The site on this GCN5-like N-acetyltransferase from Hymenobacter posed a problem of mixed chemistry. Its mostly helical surface placed nonpolar side chains beside acidic, basic and hydroxyl groups, so a binder had to cover the greasy parts without leaving polar neighbours buried and unpaired. All structures and effects on binding described here were computed, not measured.

Target sequence: MSAPAIQLVPLQLDQAAIFHRWIQDPEVVLYSLNAFQQMDSLAKVTQWLSATLADTRSLNLGVYLAETRELIGHAGISGMSTANQAGEYFILLGEKRYWGQGIATEVTRQVVARGFAELGLNRIMLTVSEPNQGGVKAYQRARFQLEGRLRQACFRNGAFHDKLVMSVLREEWRDR

Starting minibinder, 76 residues: SLKDKFKLKSINGKPPTEAQQEDLKEALEIILEHVKAENGDSDDDISDSTYRKFMKELKAIAKFVKEEGYEIVEVD

Structure prediction before any mutation:
């Protein structure tokens, strides 16, 4: 079964309430950035979204179902360096009913393609907690390759875990 | 202030706590400051453009958060 069609378009500030609901769900944020786990109020989420929309050094897009226009997550590239032509990929799918349908892989492919074609990037990297094997597999399907390991770089579920460093290069993307 | 003209009436049919009221007020202030920055306003004397854009955002927020169980009303 193919993934549902998605559309990547900018977020809007009034969507802070949706992000607030997603972030309060422990399954949604299990392997997310620590910053999201500390956003326990509508005001904190609103501040994050306001700053994100104003940040000209990042790409942050809403993930919408194309047919219904429902917002189901966000994805993008942050920390972009003009000098190094590089950035860091991120994704969160906040609507759990759409997990396991290949959406994360398809979104990753579209964002990476935009990063190389439109943003002048040569390298896109990410980090992923090793226990998040679903994420690791989705990134591998989107042609990310393991390049390193950050020893005990995250603390989740009462234990320290490694973070994997994965990346994809523009030259590799052309042969997709 | 425009942020003080609105409050939560309820969340999921229940009265909001004082902390939830303060959370809303802080969120509305952040939205107002965001709109002011987009329009180039820099003081308490906001332009008609900023006022209209804030009211448009507030109406969209009120509709949207109602679907999430929040009920926002104007304070007399």
């Amino acid at each position: 079964m193919s993934a549902p069609a998605i559309q990547l378009v900018p977020l809007q500030l009034d969507q802070a309430a949706i992000f607030h609901r997603w972030i309060q769900d422990p399954e949604v944020v299990l392997y997310s950035l620590n910053a999201f786990q500390q956003m326990d109020s509508l005001a904190k989420v609103t501040q994050w979204l306001s700053a994100t929309l104003a940040d000209t050094r990042s790409l942050n897009l809403g993930v919408y179902l194309a047919e219904t226009r429902e917002l189901i997550g966000h994805a993008g590239i942050s920390g972009m360096s003009t000098a190094n032509q590089a950035g860091e990929y991120f994704i969160l799918l906040g609507e759990k009913r759409y997990w396991g349908q290949g959406i994360a892989t398809e979104v990753t492919r579209q964002v990476v393609a935009r990063g190389f074609a439109e943003l002048g990037l040569n390298r896109i990297m990410l980090t992923v907690s090793e226990p998040n094997q679903g994420g690791v597999k989705a990134y591998q399907r989107a042609r990310f390759q393991l390049e390193g390991r950050l020893r005990q770089a995250c603390f989740r579920n009462g234990a320290f875990h490694d973070k994997l460093v994965m990346s994809v290069l523009r030259e590799e993307w052309r042969d997709r | 202030s425009l942020k003080d003209k609105f409050k939560l009436k309820s969340i999921n049919g229940k009265p909001p706590t004082e902390a939830q009221q303060e959370d809303l007020k802080e969120a509305l202030e952040i939205i107002l400051e965001h709109v002011k920055a987009e329009n180039g306003d820099s003081d308490d004397d906001i332009s008609d453009s900023t006022y209209r854009k804030f009211m448009k955002e507030l109406k969209a927020i009120a509709k949207f958060v109602k679907e999430e169980g929040y009920e926002i009303v104007e304070v007399d």

The binder's first helix lay mainly against the target's Ser41 to Leu53 stretch, and its second faced the target's Asp14 to Arg21. Each mutant was made from the parent sequence, meaning the best design up to that point. Residues belong to the binder unless marked as the target's.

## Mutant 1: positions 27, 31 and 68

Arginine in place of Ala27, valine in place of Ile31 and lysine in place of Glu68 were together predicted to be severely damaging. No reliable binding arrangement emerged. Arginine may have crowded target Leu42 and Ala43, valine shortened the reach toward target Leu13 and Thr46, and lysine reversed the charge paired with target Arg21. Their effects could not be separated.

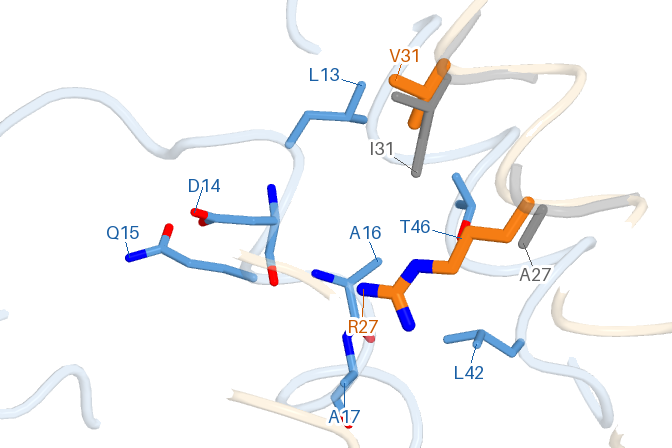
Arginine in place of Ala27 and valine in place of Ile31, overlaid on the parent's pose, with old side chains gray, new ones orange and target residues, including Leu13, Leu42 and Thr46, blue. Only one of the repeated predictions is pictured each time, with dashes for its possible hydrogen bonds; the discussion ignores those that don't recur across predictions.

## Mutant 2: position 23

With serine in place of Asp23, predicted affinity fell sharply. Aspartate had hydrogen-bonded to the backbone of target Leu42 and Ala43, at the start of a helix, where exposed amide groups generally welcome a negative charge. The mutant could not be placed with confidence, perhaps because short, neutral serine anchored it poorly.

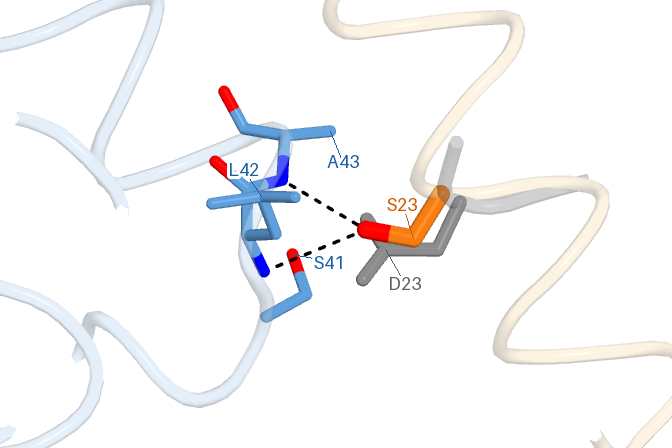
Serine in place of Asp23, beside target Ser41, Leu42 and Ala43.

## Mutant 3: positions 26, 27 and 60

Arginine in place of Glu26, aspartate in place of Ala27 and glycine in place of Ala60 greatly decreased predicted affinity. Glu26 had rested on target Ala43, Ala27 had met target Leu42 and Ala43, and Ala60 had grazed target Asp14. Without a dependable model of the new complex, the cause remained open.

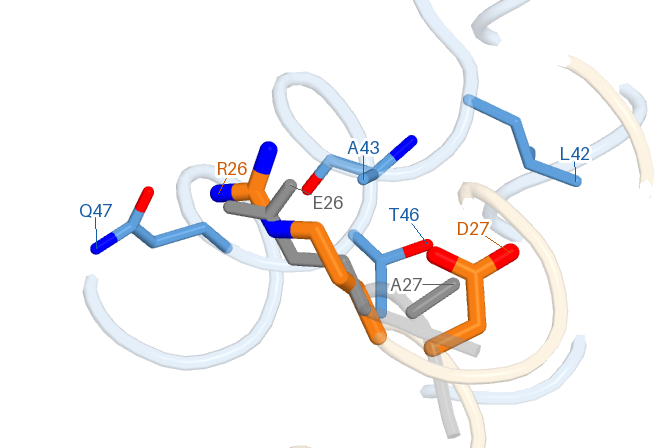
Aspartate in place of Ala27 and arginine in place of Glu26, near target Leu42, Ala43, Thr46 and Gln47.

## Mutant 4: position 27

Aspartate in place of Ala27, on its own, was predicted to be highly damaging. Again the binder found no convincing position. Alanine's methyl group had fitted against target Leu42 and Ala43, where a larger, charged group was probably costly to bury.

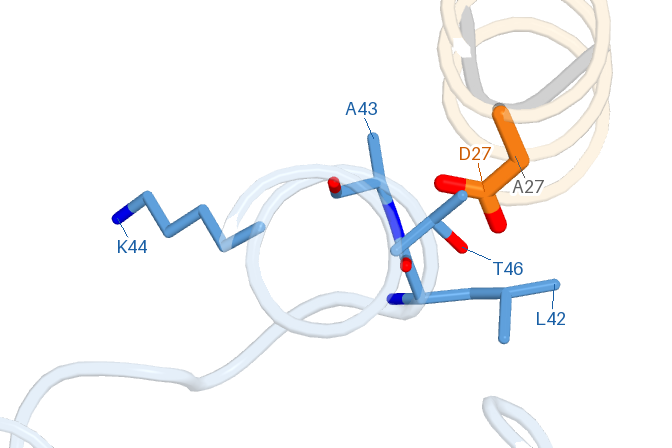
Aspartate in place of Ala27, overlaid on the parent's pose near target Leu42, Ala43 and Thr46.

## Mutant 5: position 64

With threonine in place of Phe64, predicted affinity rose sharply. The ring had lain against target Ala17 and Ile18, whereas threonine touched target Ile18 and Asp14 and hydrogen-bonded to the latter. Glu68 also reached target Ala17, and Glu57 no longer sat near the like charge of target Asp14. A smaller side chain may have let the helix settle better. This mutant became the parent sequence.

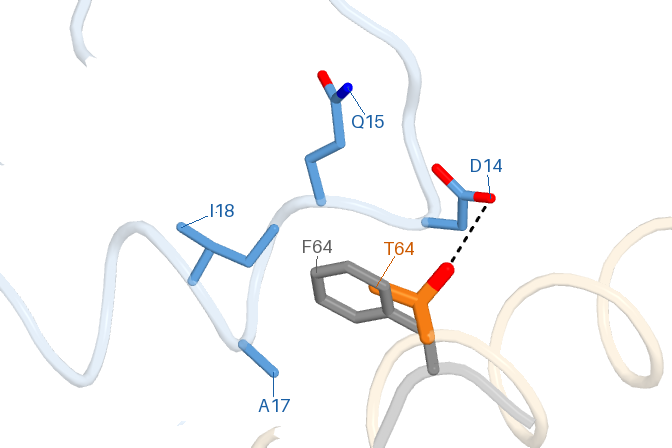
Threonine in place of Phe64, beside target Asp14, Ala17 and Ile18.

## Mutant 6: position 61

Valine in place of Ile61 was predicted to be advantageous and was carried forward. Both side chains leaned on target Asp14, but Glu57 now hydrogen-bonded to that residue's backbone. Trimming a carbon perhaps allowed a closer fit, although it also brought the acids together again.

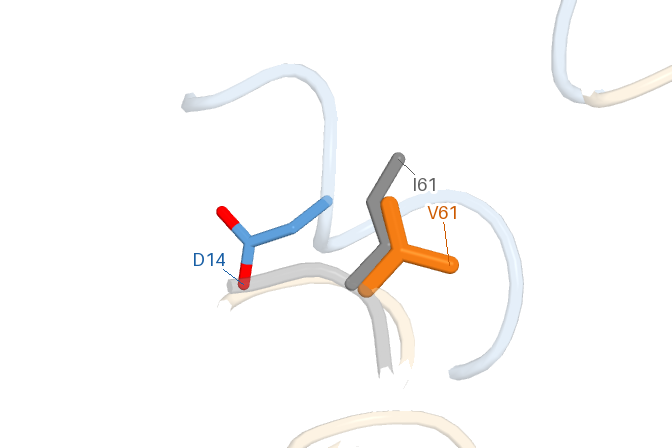
Valine in place of Ile61, beside target Asp14.

## Mutant 7: position 57

Threonine in place of Glu57 increased predicted affinity. It kept the contact with target Leu13 and settled against target Asp14, shedding both glutamate's backbone hydrogen bond and its charge. Relief of repulsion was a plausible reason. Elsewhere, Asp23 gained a hydrogen bond to target Ser41, Val61 and Thr64 took over from Glu68 at target Ala17, and Thr64 lost its hold on target Asp14. The swap was kept.

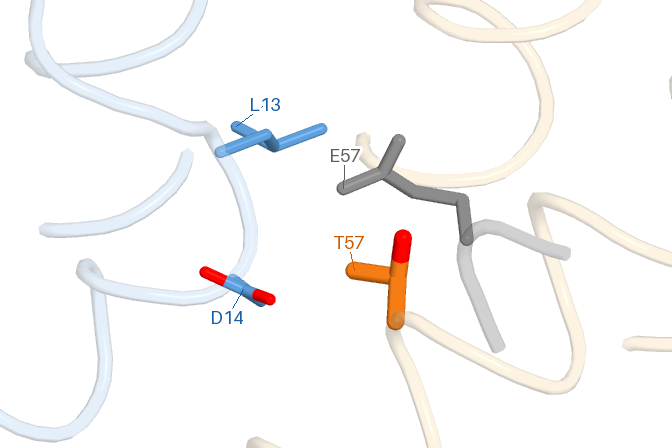
Threonine in place of Glu57, beside target Leu13 and Asp14.

## Mutant 8: positions 26, 31 and 64

With valine in place of Glu26, phenylalanine in place of Ile31 and isoleucine in place of Thr64, the modelled interface deteriorated greatly. Position 26 still touched target Ala43, but position 31 traded target Thr46 for Asp14, and position 64 traded target Ile18 for Arg21. Lys56 gained a salt bridge to target Asp14 as Ala60 and Val61 left it, and Glu68 lost a hydrogen bond to target His20. Added bulk may have shifted the helices, though no swap could be singled out.

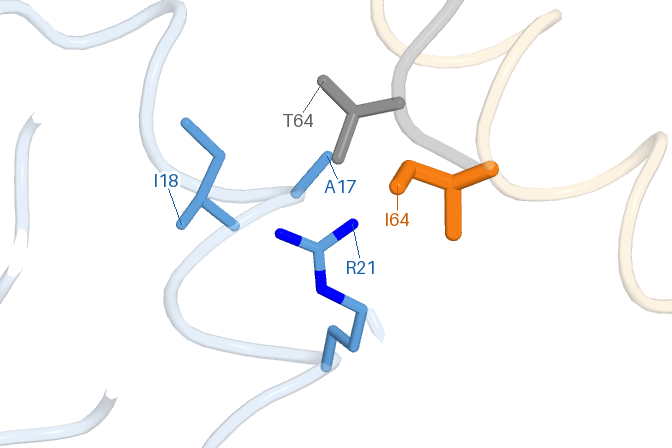
Isoleucine in place of Thr64, near target Ala17, Ile18 and Arg21.

## Mutant 9: position 48

Serine in place of Asp48 was predicted to be tolerated. Neither residue made steady contact with the target, and Tyr70 parted from target His20 at no evident cost. The parent sequence stayed as it was.

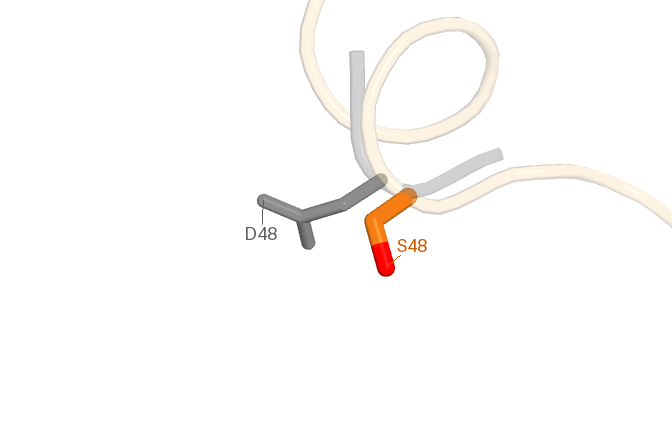
Serine in place of Asp48, with no target residue near enough to draw.

## Mutant 10: positions 23, 67 and 68

A mutant with serine in place of Asp23, aspartate in place of Glu67 and valine in place of Glu68 was predicted to bind far more weakly. Serine still bonded to the backbone of target Leu42 and Ala43 but lost target Ser41. The shorter Asp67 gave up the salt bridge to target Arg21, and nonpolar Val68 lost the hydrogen bonds to target His20 and the target Arg21 backbone. Both helices thus lost polar contacts at once.

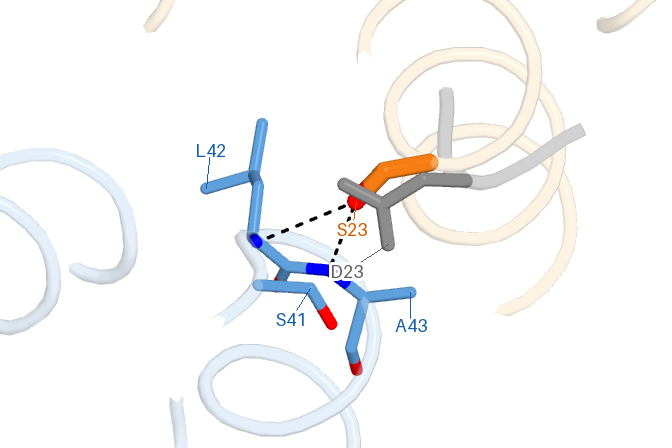
Serine in place of Asp23, near target Ser41, Leu42 and Ala43.

## Mutant 11: positions 30, 68 and 74

A mutant with valine in place of Ile30, aspartate in place of Glu68 and lysine in place of Glu74 was predicted to bind more tightly. Valine kept target Thr46 and Gln47 but released target Ala43. Asp68 replaced glutamate's hydrogen bonds with a salt bridge to target Arg21, which also bonded to the backbone of Thr64. Position 74 had no lasting contact before or after. Better pairing with the arginine may have helped, but no swap was tested alone. All three entered the parent sequence.

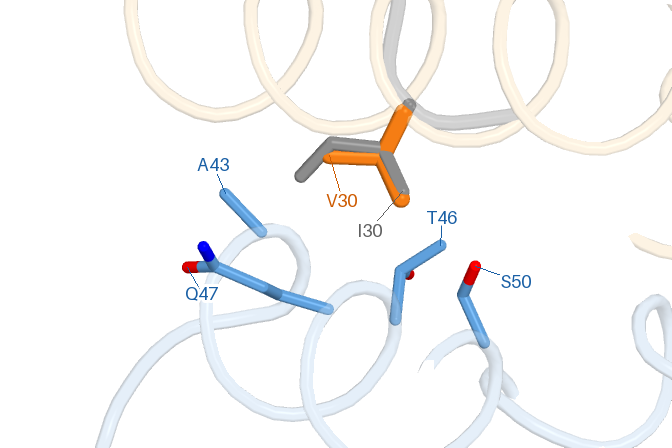
Valine in place of Ile30, near target Ala43, Thr46 and Gln47.

## Mutant 12: position 64

Isoleucine in place of Thr64 left predicted affinity essentially unchanged and was not adopted. Contacts with target Ala17 and Ile18 persisted, as did the binder backbone's hydrogen bond to target Arg21. Compact, branched shape therefore seemed more important here than a hydroxyl group.

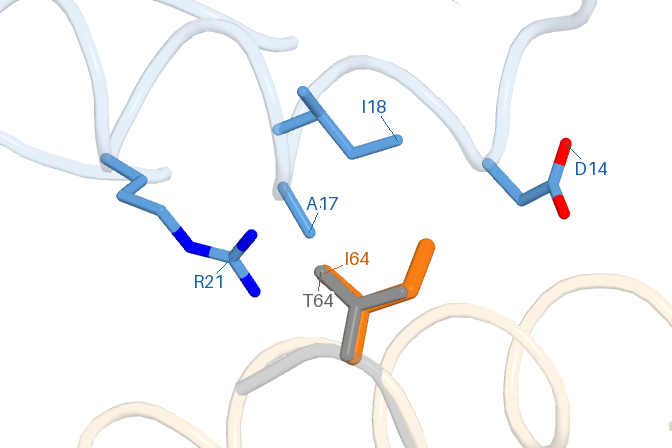
Isoleucine in place of Thr64, beside target Asp14, Ala17, Ile18 and Arg21.

## Mutant 13: position 23

Arginine in place of Asp23 was predicted to be severely damaging. It still touched target Ser41, but the hydrogen bonds to that residue and to the backbone of target Leu42 and Ala43 vanished. A long, positive side chain was presumably a poor partner for the amide groups there.

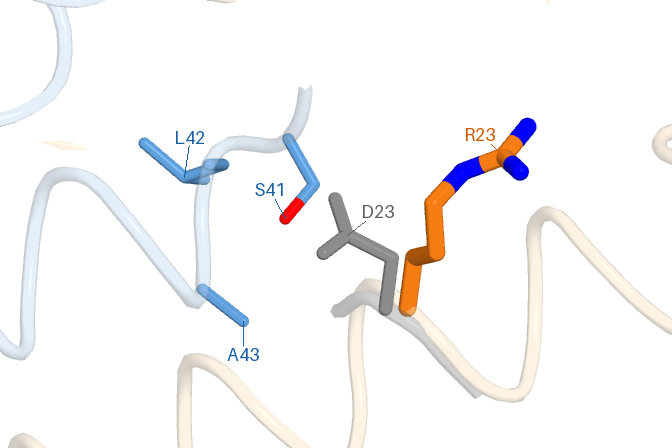
Arginine in place of Asp23, beside target Ser41, Leu42 and Ala43.

## Mutant 14: positions 23, 34 and 60

With proline in place of Asp23, valine in place of His34 and arginine in place of Ala60, predicted affinity fell steeply. No trustworthy complex was obtained. Proline lacked aspartate's hydrogen-bonding side chain, and arginine added bulk where alanine had met target Asp14. Valine could not reproduce the hydrogen bond from His34 to target Ser50, and may have covered target Leu13 and Leu53 less well. Any of these could have contributed.

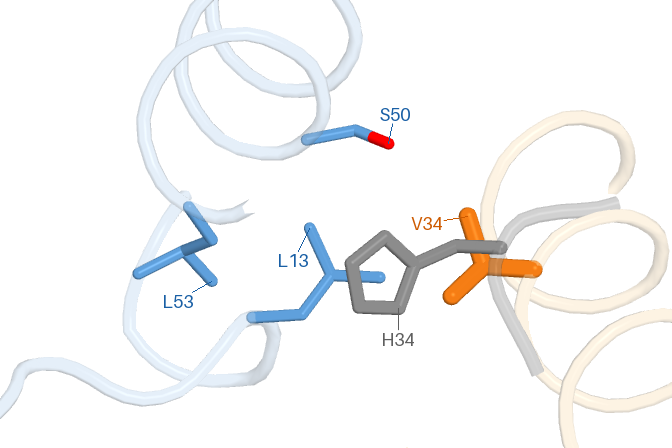
Valine in place of His34, near target Leu13, Ser50 and Leu53.

## Mutant 15: position 24

Phenylalanine in place of Leu24 was predicted to be tolerated, and the parent sequence was retained. Either side chain only brushed target Leu42, suggesting spare room at this edge. Asp23 shifted its packing from target Leu42 to Ala43 without apparent penalty.

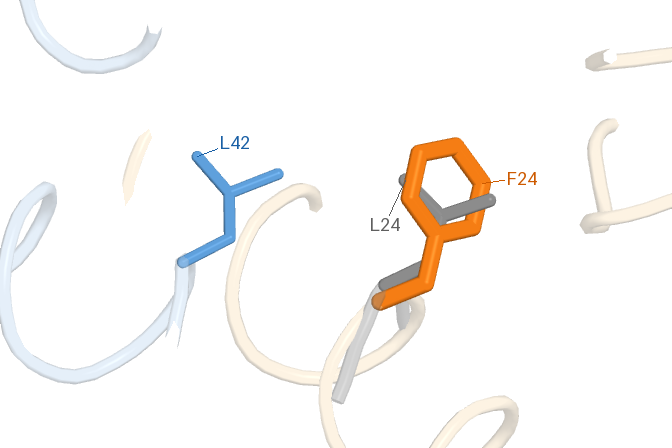
Phenylalanine in place of Leu24, near target Leu42.

## Mutant 16: position 27

With arginine in place of Ala27, the modelled interface deteriorated badly. Arginine kept the contacts with target Leu42 and Ala43 and added a hydrogen bond to target Thr46. However, Asp23 lost its packing against target Ser41 and Leu42 and its bond to the latter's backbone. The bulky newcomer apparently disturbed a more valuable neighbour.

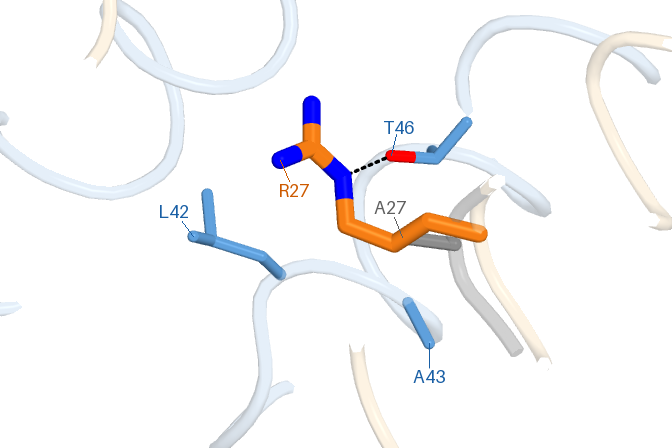
Arginine in place of Ala27, beside target Leu42, Ala43 and Thr46.

## Mutant 17: position 26

Arginine in place of Glu26 made little difference to predicted affinity and was not kept. Arginine lay against target Ala43, which glutamate had only skimmed, while Asp23 lost some contact with target Leu42. Charge seemed unimportant at this peripheral position.

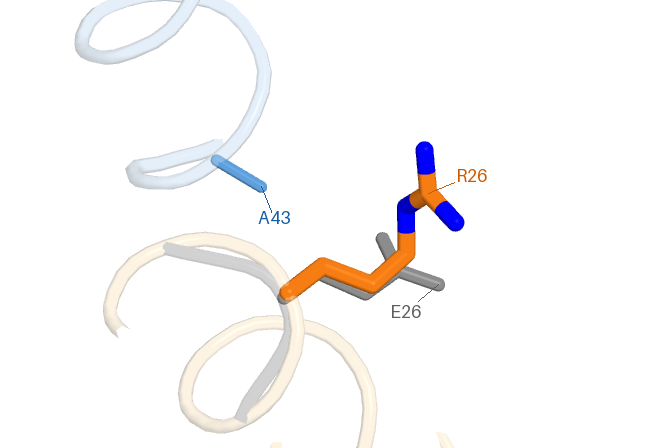
Arginine in place of Glu26, beside target Ala43.

## Mutant 18: positions 23, 26 and 67

Serine in place of Asp23, arginine in place of Glu26 and aspartate in place of Glu67 greatly decreased predicted affinity. Serine retained only the bond to the backbone of target Ala43, a residue that Arg26 now touched and Ala27 no longer did. Asp67 again lacked the salt bridge to target Arg21. Since Arg26 alone had been tolerated, the other swaps were likelier causes, especially Ser23, which had been damaging alone in the starting design.

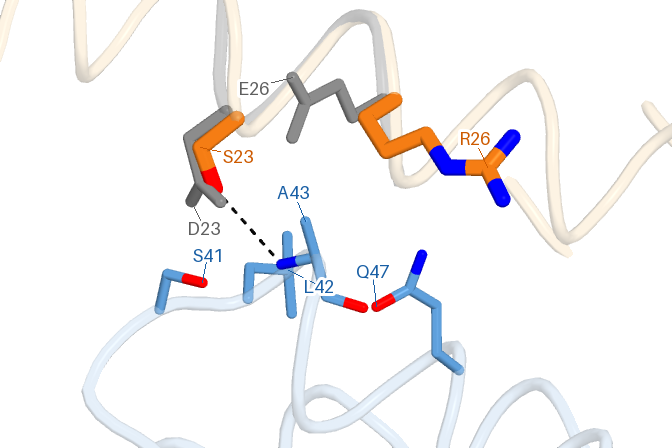
Serine in place of Asp23 and arginine in place of Glu26, near target Ser41, Leu42, Ala43 and Gln47.

## The resulting design

The best design was mutant 11, predicted to bind far more tightly than the start, with a confidently modelled interface. Its accumulated changes were Val30, Thr57, Val61, Thr64, Asp68 and Lys74.

Final sequence: SLKDKFKLKSINGKPPTEAQQEDLKEALEVILEHVKAENGDSDDDISDSTYRKFMKTLKAVAKTVKEDGYEIVKVD

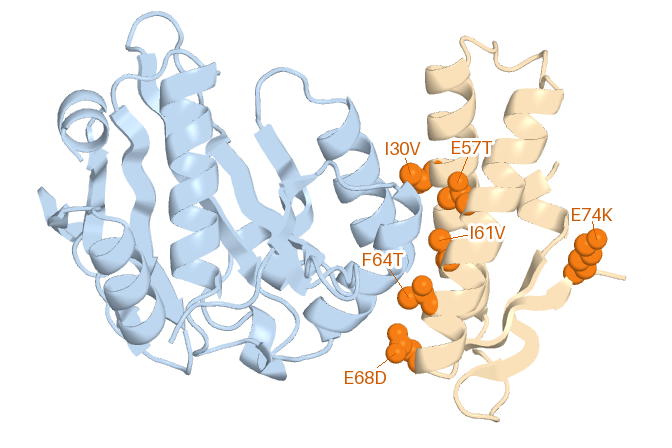
The whole final complex, with the target pale blue, the binder pale orange and side chains that differ from the start as orange spheres.

## What this target wanted

On the first helix, the predictions favored aspartate at 23, bonding to target Ser41 and the backbone of target Leu42 and Ala43, with a small alanine nearby at 27. Aliphatic Val30 and Ile31 covered target Thr46, Gln47 and Leu13, and His34 bonded to target Ser50, although none of these positions was varied alone.

On the second helix, they favored compact, uncharged residues facing target Asp14, Ala17 and Ile18: threonine at 57, valine at 61, and threonine or isoleucine at 64. Acidic Glu67 and Asp68 paired with target Arg21, a preference supported only by combined swaps. Positions 24, 26 and 48 accepted the single swaps tried.

The predictions argued against serine or arginine at 23, aspartate or arginine at 27, an acid at 57 beside target Asp14, and a bulky phenylalanine at 64.